Engineer: How does a nanobody grip a site where greasy side chains sit among charges and exposed backbone? The target is a bacterial glutaredoxin.

Target sequence: MPLIKIYTWNYCPYCVRAKRFFEEKGWTYEEVNLDGKDDEMQKLIEKTHHRTVPQIFIGEVFIGGYTDMMEKERSGELAKIVENQ

Starting nanobody: QVQLVESGGGLVQAGGSLRLSCAASGRTSSTYEIGWFRRAPGKEREFVATILLINDLTFYTDSVKGRFTISRDHAKNTVSLQMNSLRPEDTAVYYCAAGRLGAEGNTEENYDYWGQGTRVTVSA

Modelled complex:
Amino acid sequence: MPLIKIYTWNYCPYCVRAKRFFEEKGWTYEEVNLDGKDDEMQKLIEKTHHRTVPQIFIGEVFIGGYTDMMEKERSGELAKIVENQ
Amino acid sequence: QVQLVESGGGLVQAGGSLRLSCAASGRTSSTYEIGWFRRAPGKEREFVATILLINDLTFYTDSVKGRFTISRDHAKNTVSLQMNSLRPEDTAVYYCAAGRLGAEGNTEENYDYWGQGTRVTVSA
Repeated sequence: MPLIKIYTWNYCPYCVRAKRFFEEKGWTYEEVNLDGKDDEMQKLIEKTHHRTVPQIFIGEVFIGGYTDMMEKERSGELAKIVENQ
Repeated sequence: QVQLVESGGGLVQAGGSLRLSCAASGRTSSTYEIGWFRRAPGKEREFVATILLINDLTFYTDSVKGRFTISRDHAKNTVSLQMNSLRPEDTAVYYCAAGRLGAEGNTEENYDYWGQGTRVTVSA
């Protein structure tokens, strides 16, 4: 099982939904809450060119946000990403 | 604490141009983007454009793409919105807003600080 990392913010409903999705799958994850972490937030935005949370990684693969992840789940692509780790 | 002051609004004929400016002051180290919203008469405030402070990446609502350009002057700590090919439907009070990394979507709740607004009127 690859390392799942989710970057979050306080009061983020889609972050809650993403974490619930991981928990229902039985997938462990590391949460990085970006409140008060300006340096890490800047590095994340530079790396992903994505300006919202959640930002989700499965291993080294950037998934995007919650809606990106759900699209990949529906298409079967998310399972392939997990398997290829 | 961030303070935002808009300027550059006015009356212009359709097809014309205006340049709005937003002067930012105060502590901005926790601010990651500065952008523009607008409120047309009888409507809710809607997202127009934003620029990220770390890398100057820009994002626009579809109705203004190709006509509006957001930019930053790092020396003056200002953010500008160049509005070209203006249409009567661009008539609104324009607000500068500053926020942190937002939740998915381009909503007002992602922005912690707001200016008082500057009026833009586009006549036929």

Analyst: Every structure and outcome here comes from computation, with no assay behind it. Numbering is sequential along each chain. Initially, binder Y32 and I54 lie against an acidic target helix spanning D38 to E46, and binder E33 forms a salt bridge with target R51. In CDR3, L101 covers target M41 and I45, while G102 and E104 hydrogen bond to the backbone of target V53.

Engineer: True or false: S30K/I54N/G102I would favor binding over this starting parent.

Analyst: False; predicted binding weakens. In the parent, S30 grazes target D38, I54 rests on target Q42 and E46, and G102 bonds backbone to backbone with target R51 and V53. The mutant cannot be placed reliably, and no single mutation takes the blame. The parent stays.

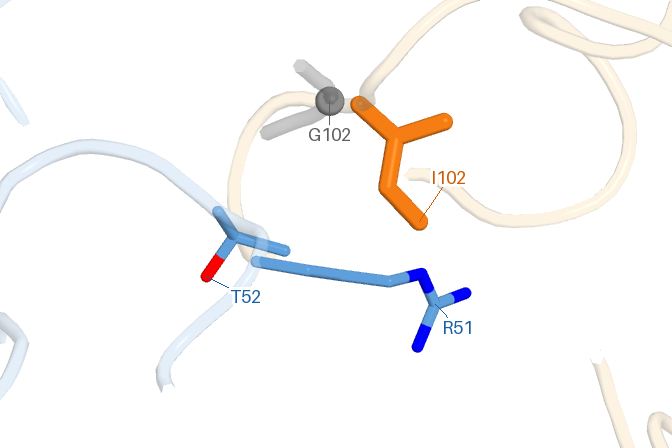
G102I near target R51 and T52, with the old residue gray, the new one orange and the target's residues blue. In every panel, a dashed line is a polar contact in that particular model; a bond that most other predictions lack is treated as absent in the text.

Engineer: Can I order L57M/L101W/A103Y without worrying about losing binding?

Analyst: Yes, binding is predicted to improve. Where A103 hardly reaches the target, tyrosine meets target W9, Y11, C12 and V53 and hydrogen bonds to N10's backbone. W101 trades leucine's contacts for target W9, and M57 in CDR2 adds target I45 and E46 to H49. Added aromatic packing plausibly helps, though the mutations aren't separated. All three carry forward.

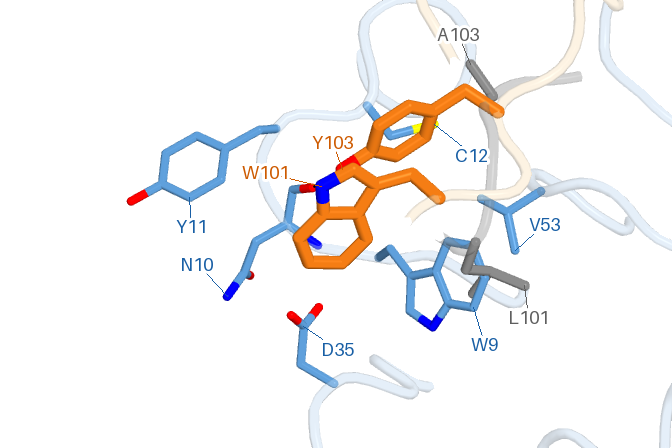
L101W/A103Y near target W9, Y11, C12 and V53, with the old binder laid onto the new pose.

Engineer: Should I expect F59P/Y103E/E104D to leave binding intact, or change it?

Analyst: Change it, much for the worse in the prediction, with no dependable pose. The parent's F59 lies on target H49 and R51, Y103 covers the target W9 loop, and E104 hydrogen bonds to target Y66 and T67. Removing two aromatic rings and shortening the acid could disturb all three patches.

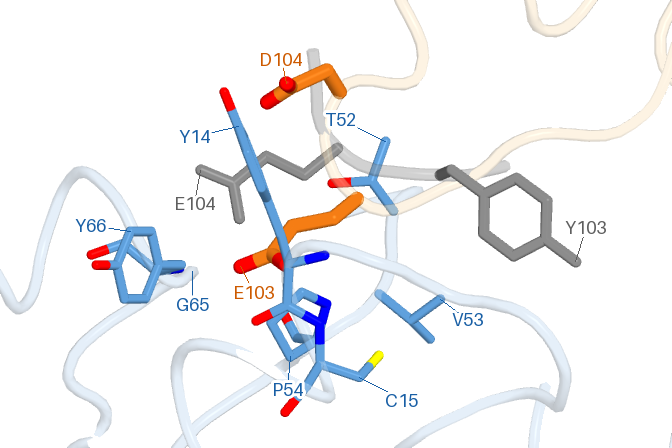
Y103E/E104D laid onto the parent's pose, near target Y14, V53 and Y66.

Engineer: True or false: Y111Q would favor binding relative to the parent.

Analyst: True, as modelled, and it joins the parent. Either residue at this CDR3 position only brushes target R51. Elsewhere, binder F59 gains target I45 and H50, and binder R100 pairs with target D38, while binder L52 and M57 lose target I45. The local contacts don't explain the gain.

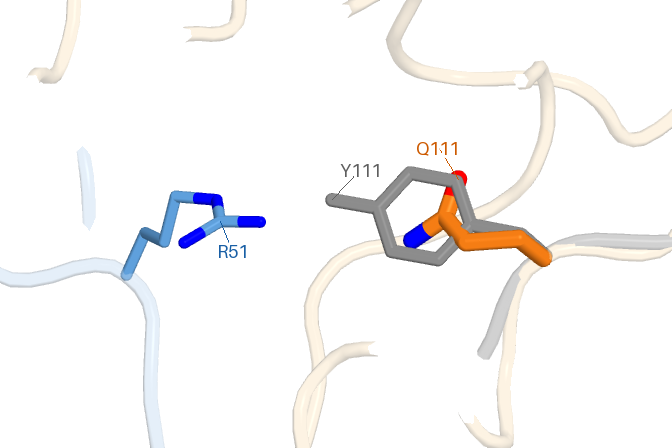
Y111Q beside target R51, with the old binder laid onto the new pose.

Engineer: Can I order M57Q without losing binding?

Analyst: No, predicted binding drops. Methionine leans on target H49; glutamine keeps that contact and adds a hydrogen bond. Perhaps the bond doesn't repay the cost of stripping water from an amide. M57 stays.

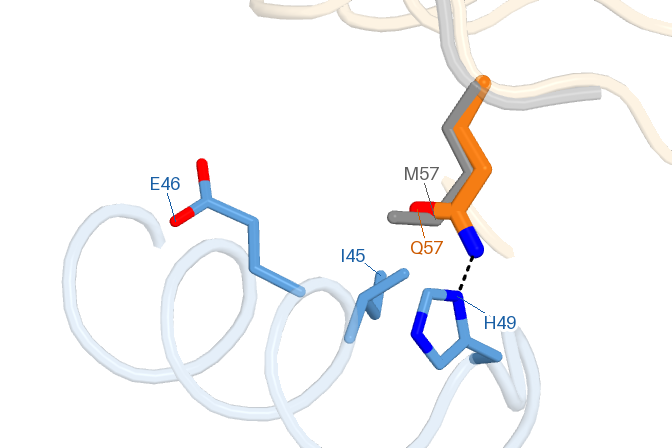
M57Q beside target I45, E46 and H49.

Engineer: Would E33W/T50D/I54Y leave binding intact, or change it?

Analyst: Predicted binding falls sharply. In the parent, E33 in CDR1 and T50 in CDR2 both engage target R51, and I54 touches target Q42. Tryptophan cannot keep the salt bridge, and two new aromatic residues may crowd the interface, but the mutant's placement is too uncertain to tell.

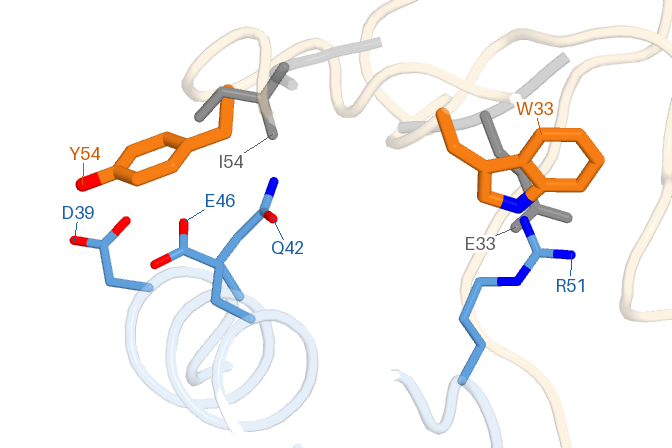
I54Y and E33W with target D39, Q42, E46 and R51.

Engineer: True or false: N55F/N106D would favor binding.

Analyst: False; the pair is predicted to disfavor it and is dropped. N55 in CDR2 skims target E46, whereas phenylalanine spreads over target D38, M41, Q42 and I45. Binder Y32 shifts from target D38 to W9, and binder I54 and M57 lose contacts. Position 106 has no stable contact either way. The rearrangement or the added charge might outweigh the new packing.

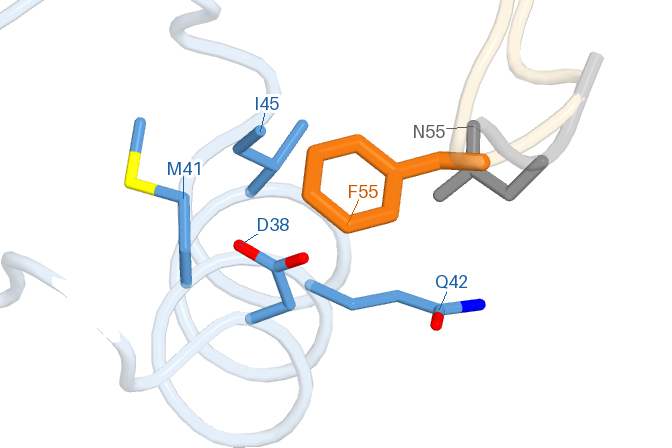
N55F against target D38, M41, Q42 and I45, with the old binder laid onto the new pose.

Engineer: Can I order E33W/E104Q without sacrificing binding?

Analyst: No, a large drop is predicted, and the mutant has no trustworthy pose. The parent's E33 pairs with target R51, while its E104 bonds to the backbone of target Y66 and T67. Both sites plausibly suit a negative charge, and this design removes it from both at once.

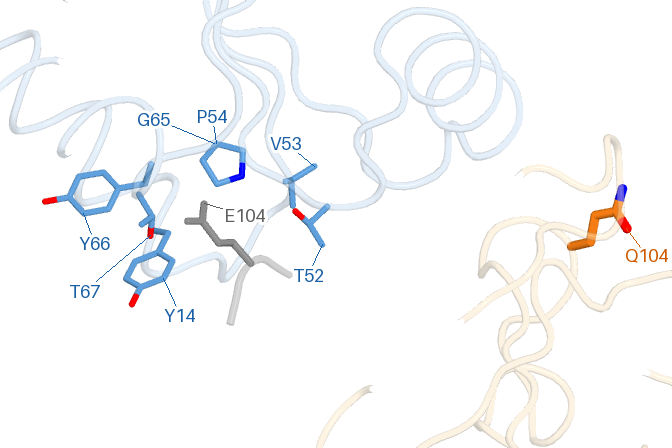
E104Q laid onto the parent's pose, near target Y14, V53, Y66 and T67.

Engineer: Should I expect N55F/G102I to leave binding intact, or change it?

Analyst: Change it, for the better as modelled, making this the parent. F55 again covers the target helix. I102 keeps glycine's backbone bond to target V53 and adds packing against target W9, M41 and V53. Both cover nonpolar surface, yet each also appears in an earlier losing design, so the accompanying residues seem to matter.

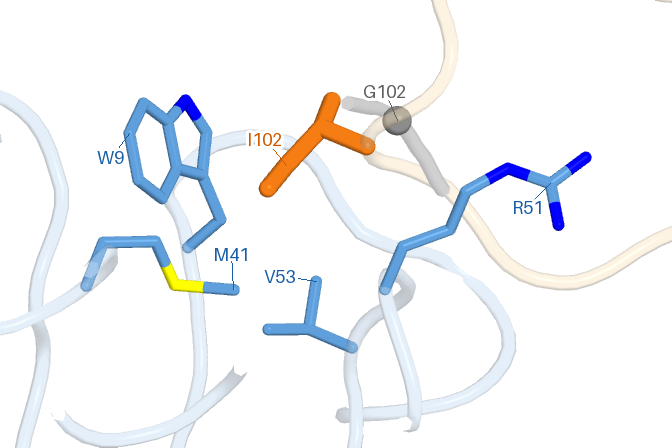
G102I among target W9, M41, R51 and V53.

Engineer: True or false: W101Q/I102D/E104R would favor binding.

Analyst: False; computed binding is far weaker, with no reliable placement. In the parent, W101 lies on target M41, I45 and R51, and I102 on target W9, M41 and V53. Polar replacements probably suit that largely greasy surface poorly, and arginine reverses the charge facing target Y66 and T67.

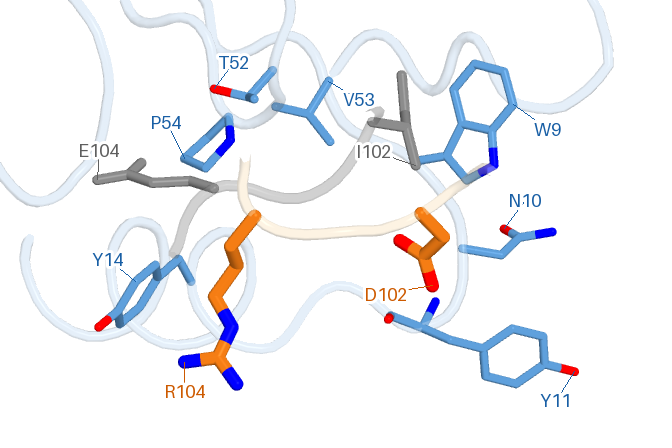
E104R and I102D laid onto the parent's pose, near target W9, Y11, Y14 and V53.

Engineer: Can I order T28I/I102G without worrying about binding?

Analyst: Yes, predicted binding improves, and both are kept. Position 28 in CDR1 makes no lasting target contact as either residue. Restoring glycine at 102 gives up isoleucine's packing but preserves the backbone bond to target V53, and binder W101 now reaches target W9. Glycine may leave the tryptophan more room, although its effect can't be separated from T28I. Either way, the parent evidently does not depend on I102.

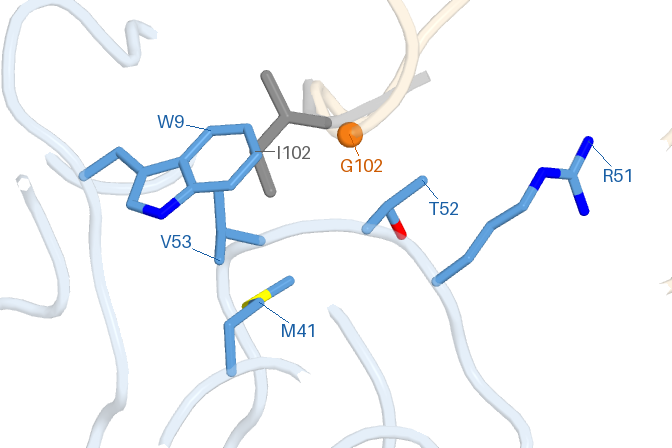
I102G among target W9, M41, R51 and V53.

Engineer: Would F55N/Y103A leave binding intact, or change it?

Analyst: Change it, with a large predicted loss. Both positions revert to their starting residues. N55 hydrogen bonds to target E46 but surrenders the ring's coverage of target D38, M41, Q42 and I45. A103 loses the packing against target W9 and C12 and the bond to N10, leaving only glancing contacts. One new hydrogen bond appears to be a poor exchange for two well-seated rings.

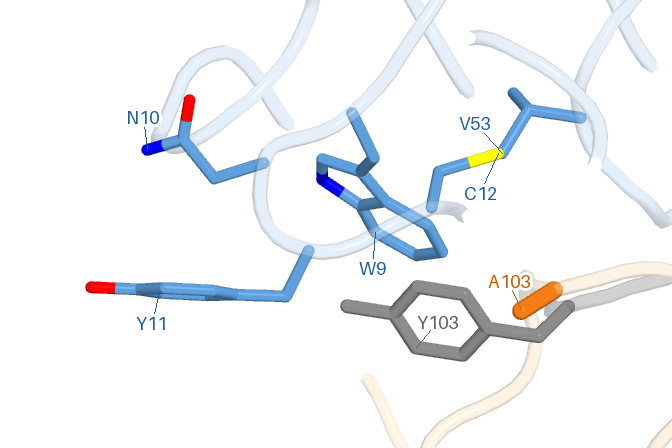
Y103A beside target W9, N10, Y11, C12 and V53.

Engineer: True or false: M57Y/G105I would favor binding.

Analyst: False; it is predicted to disfavor binding strongly. The parent's M57 sits against target I45 and E46, and G105 in CDR3 just skims target Y14. Both replacements add bulk, and isoleucine also restricts the loop's backbone. Crowding or strain is possible, but the mutant's pose is too doubtful to show either.

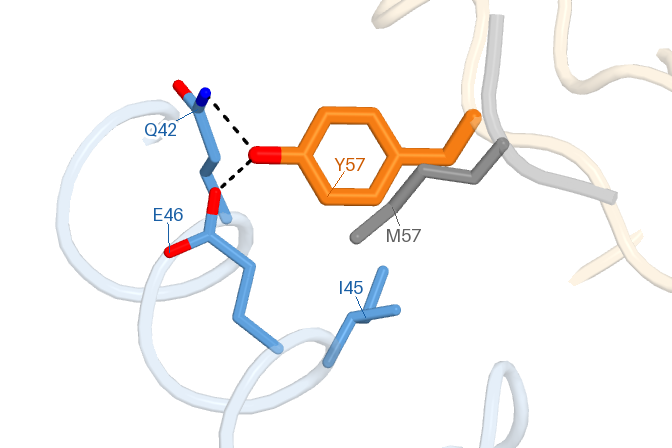
M57Y near target Q42, I45 and E46.

Engineer: Can I order W101E/G102N without losing binding?

Analyst: No, modelled binding drops steeply, and no convincing pose emerges. The parent's W101 spans target W9, M41, I45 and R51, with G102 bonded to target V53's backbone. Glutamate would put a charge where a broad ring covers mostly nonpolar surface. That is a plausible cause, though asparagine may contribute too.

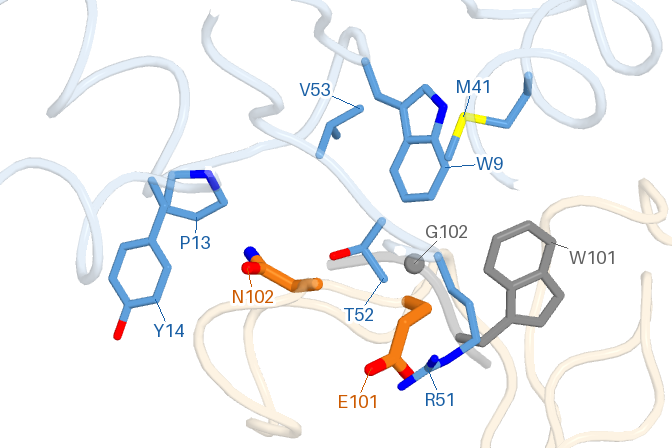
W101E/G102N near target W9, M41, R51 and V53.

Engineer: Should I expect F55D to leave binding intact, or change it?

Analyst: Change it, greatly for the worse in the prediction, and here one mutation is responsible. Phenylalanine covers target D38, M41, Q42 and I45. Aspartate is too small and polar to replace that packing, and target D38 and E46 may repel it. This is inferred from the parent, since the mutant's position is uncertain.

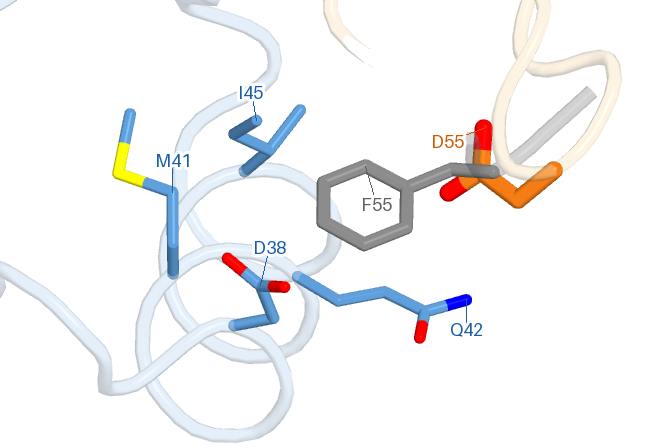
F55D laid onto the parent's pose, against target D38, M41, Q42 and I45.

Engineer: True or false: I54F/E104D would favor binding.

Analyst: False; predicted binding is much worse, without a settled pose. The parent's I54 touches target D38, and its E104 lies along target Y14, G65 and Y66 while bonding to Y66 and T67. Aspartate retains the charge but is one carbon shorter, so it may fall short of those partners. The larger residue at 54 could also interfere.

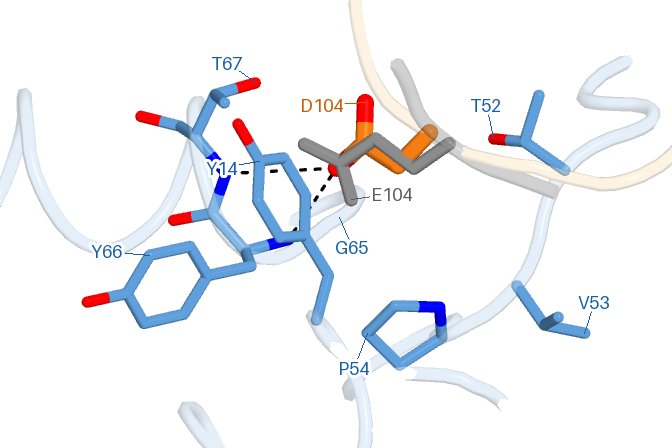
E104D near target Y14, V53, G65, Y66 and T67.

Engineer: Can I order Y103H/E104I and count on keeping binding?

Analyst: No, a heavy loss is expected. In the parent, Y103 rests on target W9 and C12 and bonds to N10's backbone, a reach histidine may not match. Isoleucine's side chain cannot make E104's hydrogen bonds to target Y66 and T67. The mutant can't be positioned with any assurance, and either change could matter.

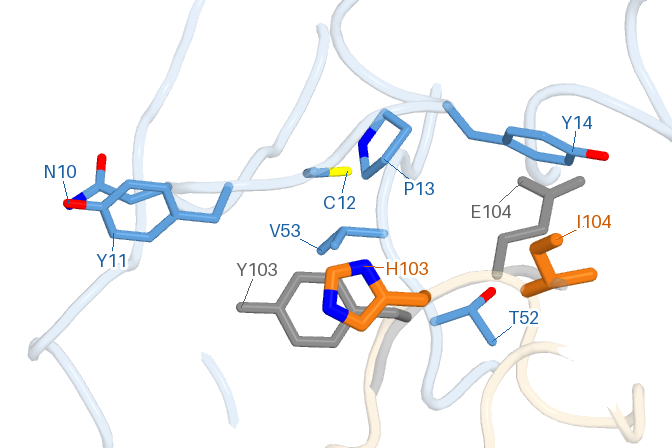
E104I and Y103H near target N10, C12, Y14 and V53.

Engineer: Would F59M/T107H leave binding intact, or change it?

Analyst: Change it; computed binding falls a long way. F59 in CDR2 touches target I45 and R51, whereas methionine keeps only R51. In CDR3, T107 scarcely meets target R51, while histidine presses against it and forms a hydrogen bond. Losing the ring may cost more than that bond returns, but these contacts don't fully explain so large a drop.

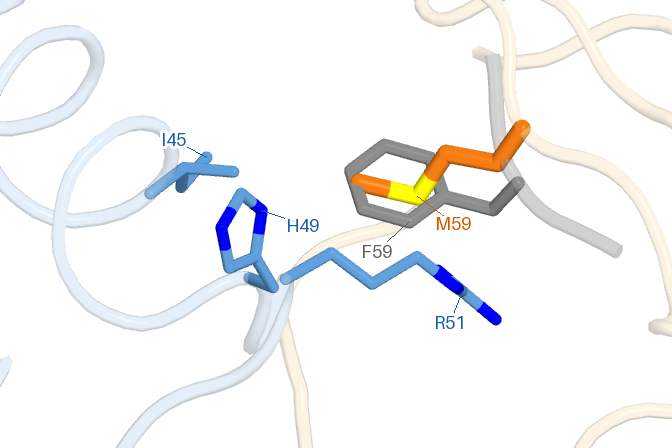
F59M beside target I45, H49 and R51.

Engineer: True or false: E104T would favor binding.

Analyst: False; this mutation alone is predicted to weaken binding severely. Glutamate lies against target Y14, G65 and Y66 and hydrogen bonds to V53, Y66 and T67. Threonine only grazes target T52, losing even the backbone bond to V53, and a new bond from binder N106 to target R51 doesn't compensate. The long acidic side chain probably holds this part of CDR3 in place.

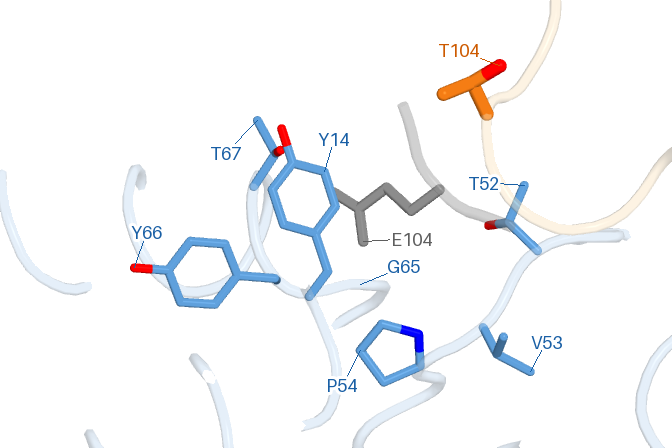
E104T near target Y14, T52, V53, Y66 and T67.

Engineer: Which design comes out best overall?

Analyst: The one carrying T28I/N55F/L57M/L101W/A103Y/Y111Q relative to the start. It is predicted to bind far better than the starting nanobody, and its interface is modelled with confidence.

Final nanobody: QVQLVESGGGLVQAGGSLRLSCAASGRISSTYEIGWFRRAPGKEREFVATILLIFDMTFYTDSVKGRFTISRDHAKNTVSLQMNSLRPEDTAVYYCAAGRWGYEGNTEENQDYWGQGTRVTVSA

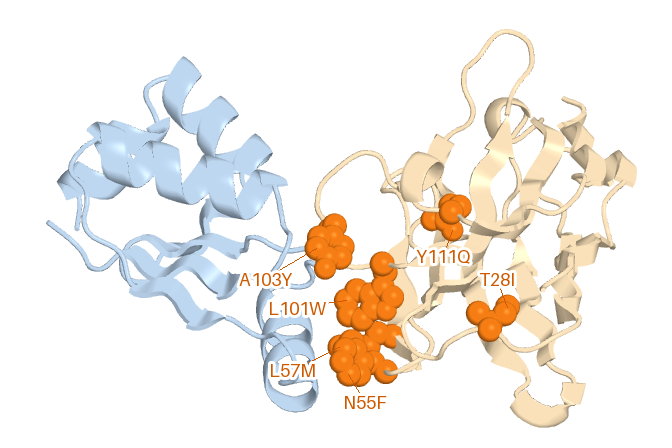
The whole final complex, with the target pale blue, the binder pale orange and the side chains that differ from the start as orange spheres.

Engineer: So what does this target want from a binder?

Analyst: The predictions favor a CDR3 that pairs with target V53's backbone through positions 102 and 104, with glutamate at 104 reaching target Y66 and T67. Every design replacing that glutamate fares far worse, though only threonine is tried alone. Alongside it they favor large aromatics: tryptophan at 101 across target W9, M41, I45 and R51, and tyrosine at 103 against target W9, N10 and C12. Glycine suffices at 102.

In CDR2, they favor nonpolar side chains against the target helix despite its acidity, with phenylalanine at 55, methionine at 57 and phenylalanine at 59 converging on target I45. Binder E33 supplies the countercharge to target R51. They argue against an acid at 55, glutamine at 57, and shortening or neutralizing E104. Less directly, since those mutations come in groups, they also disfavor giving up E33 or the aromatics at 59, 101 and 103. Where a design gains a hydrogen bond but loses nonpolar coverage, predicted binding suffers.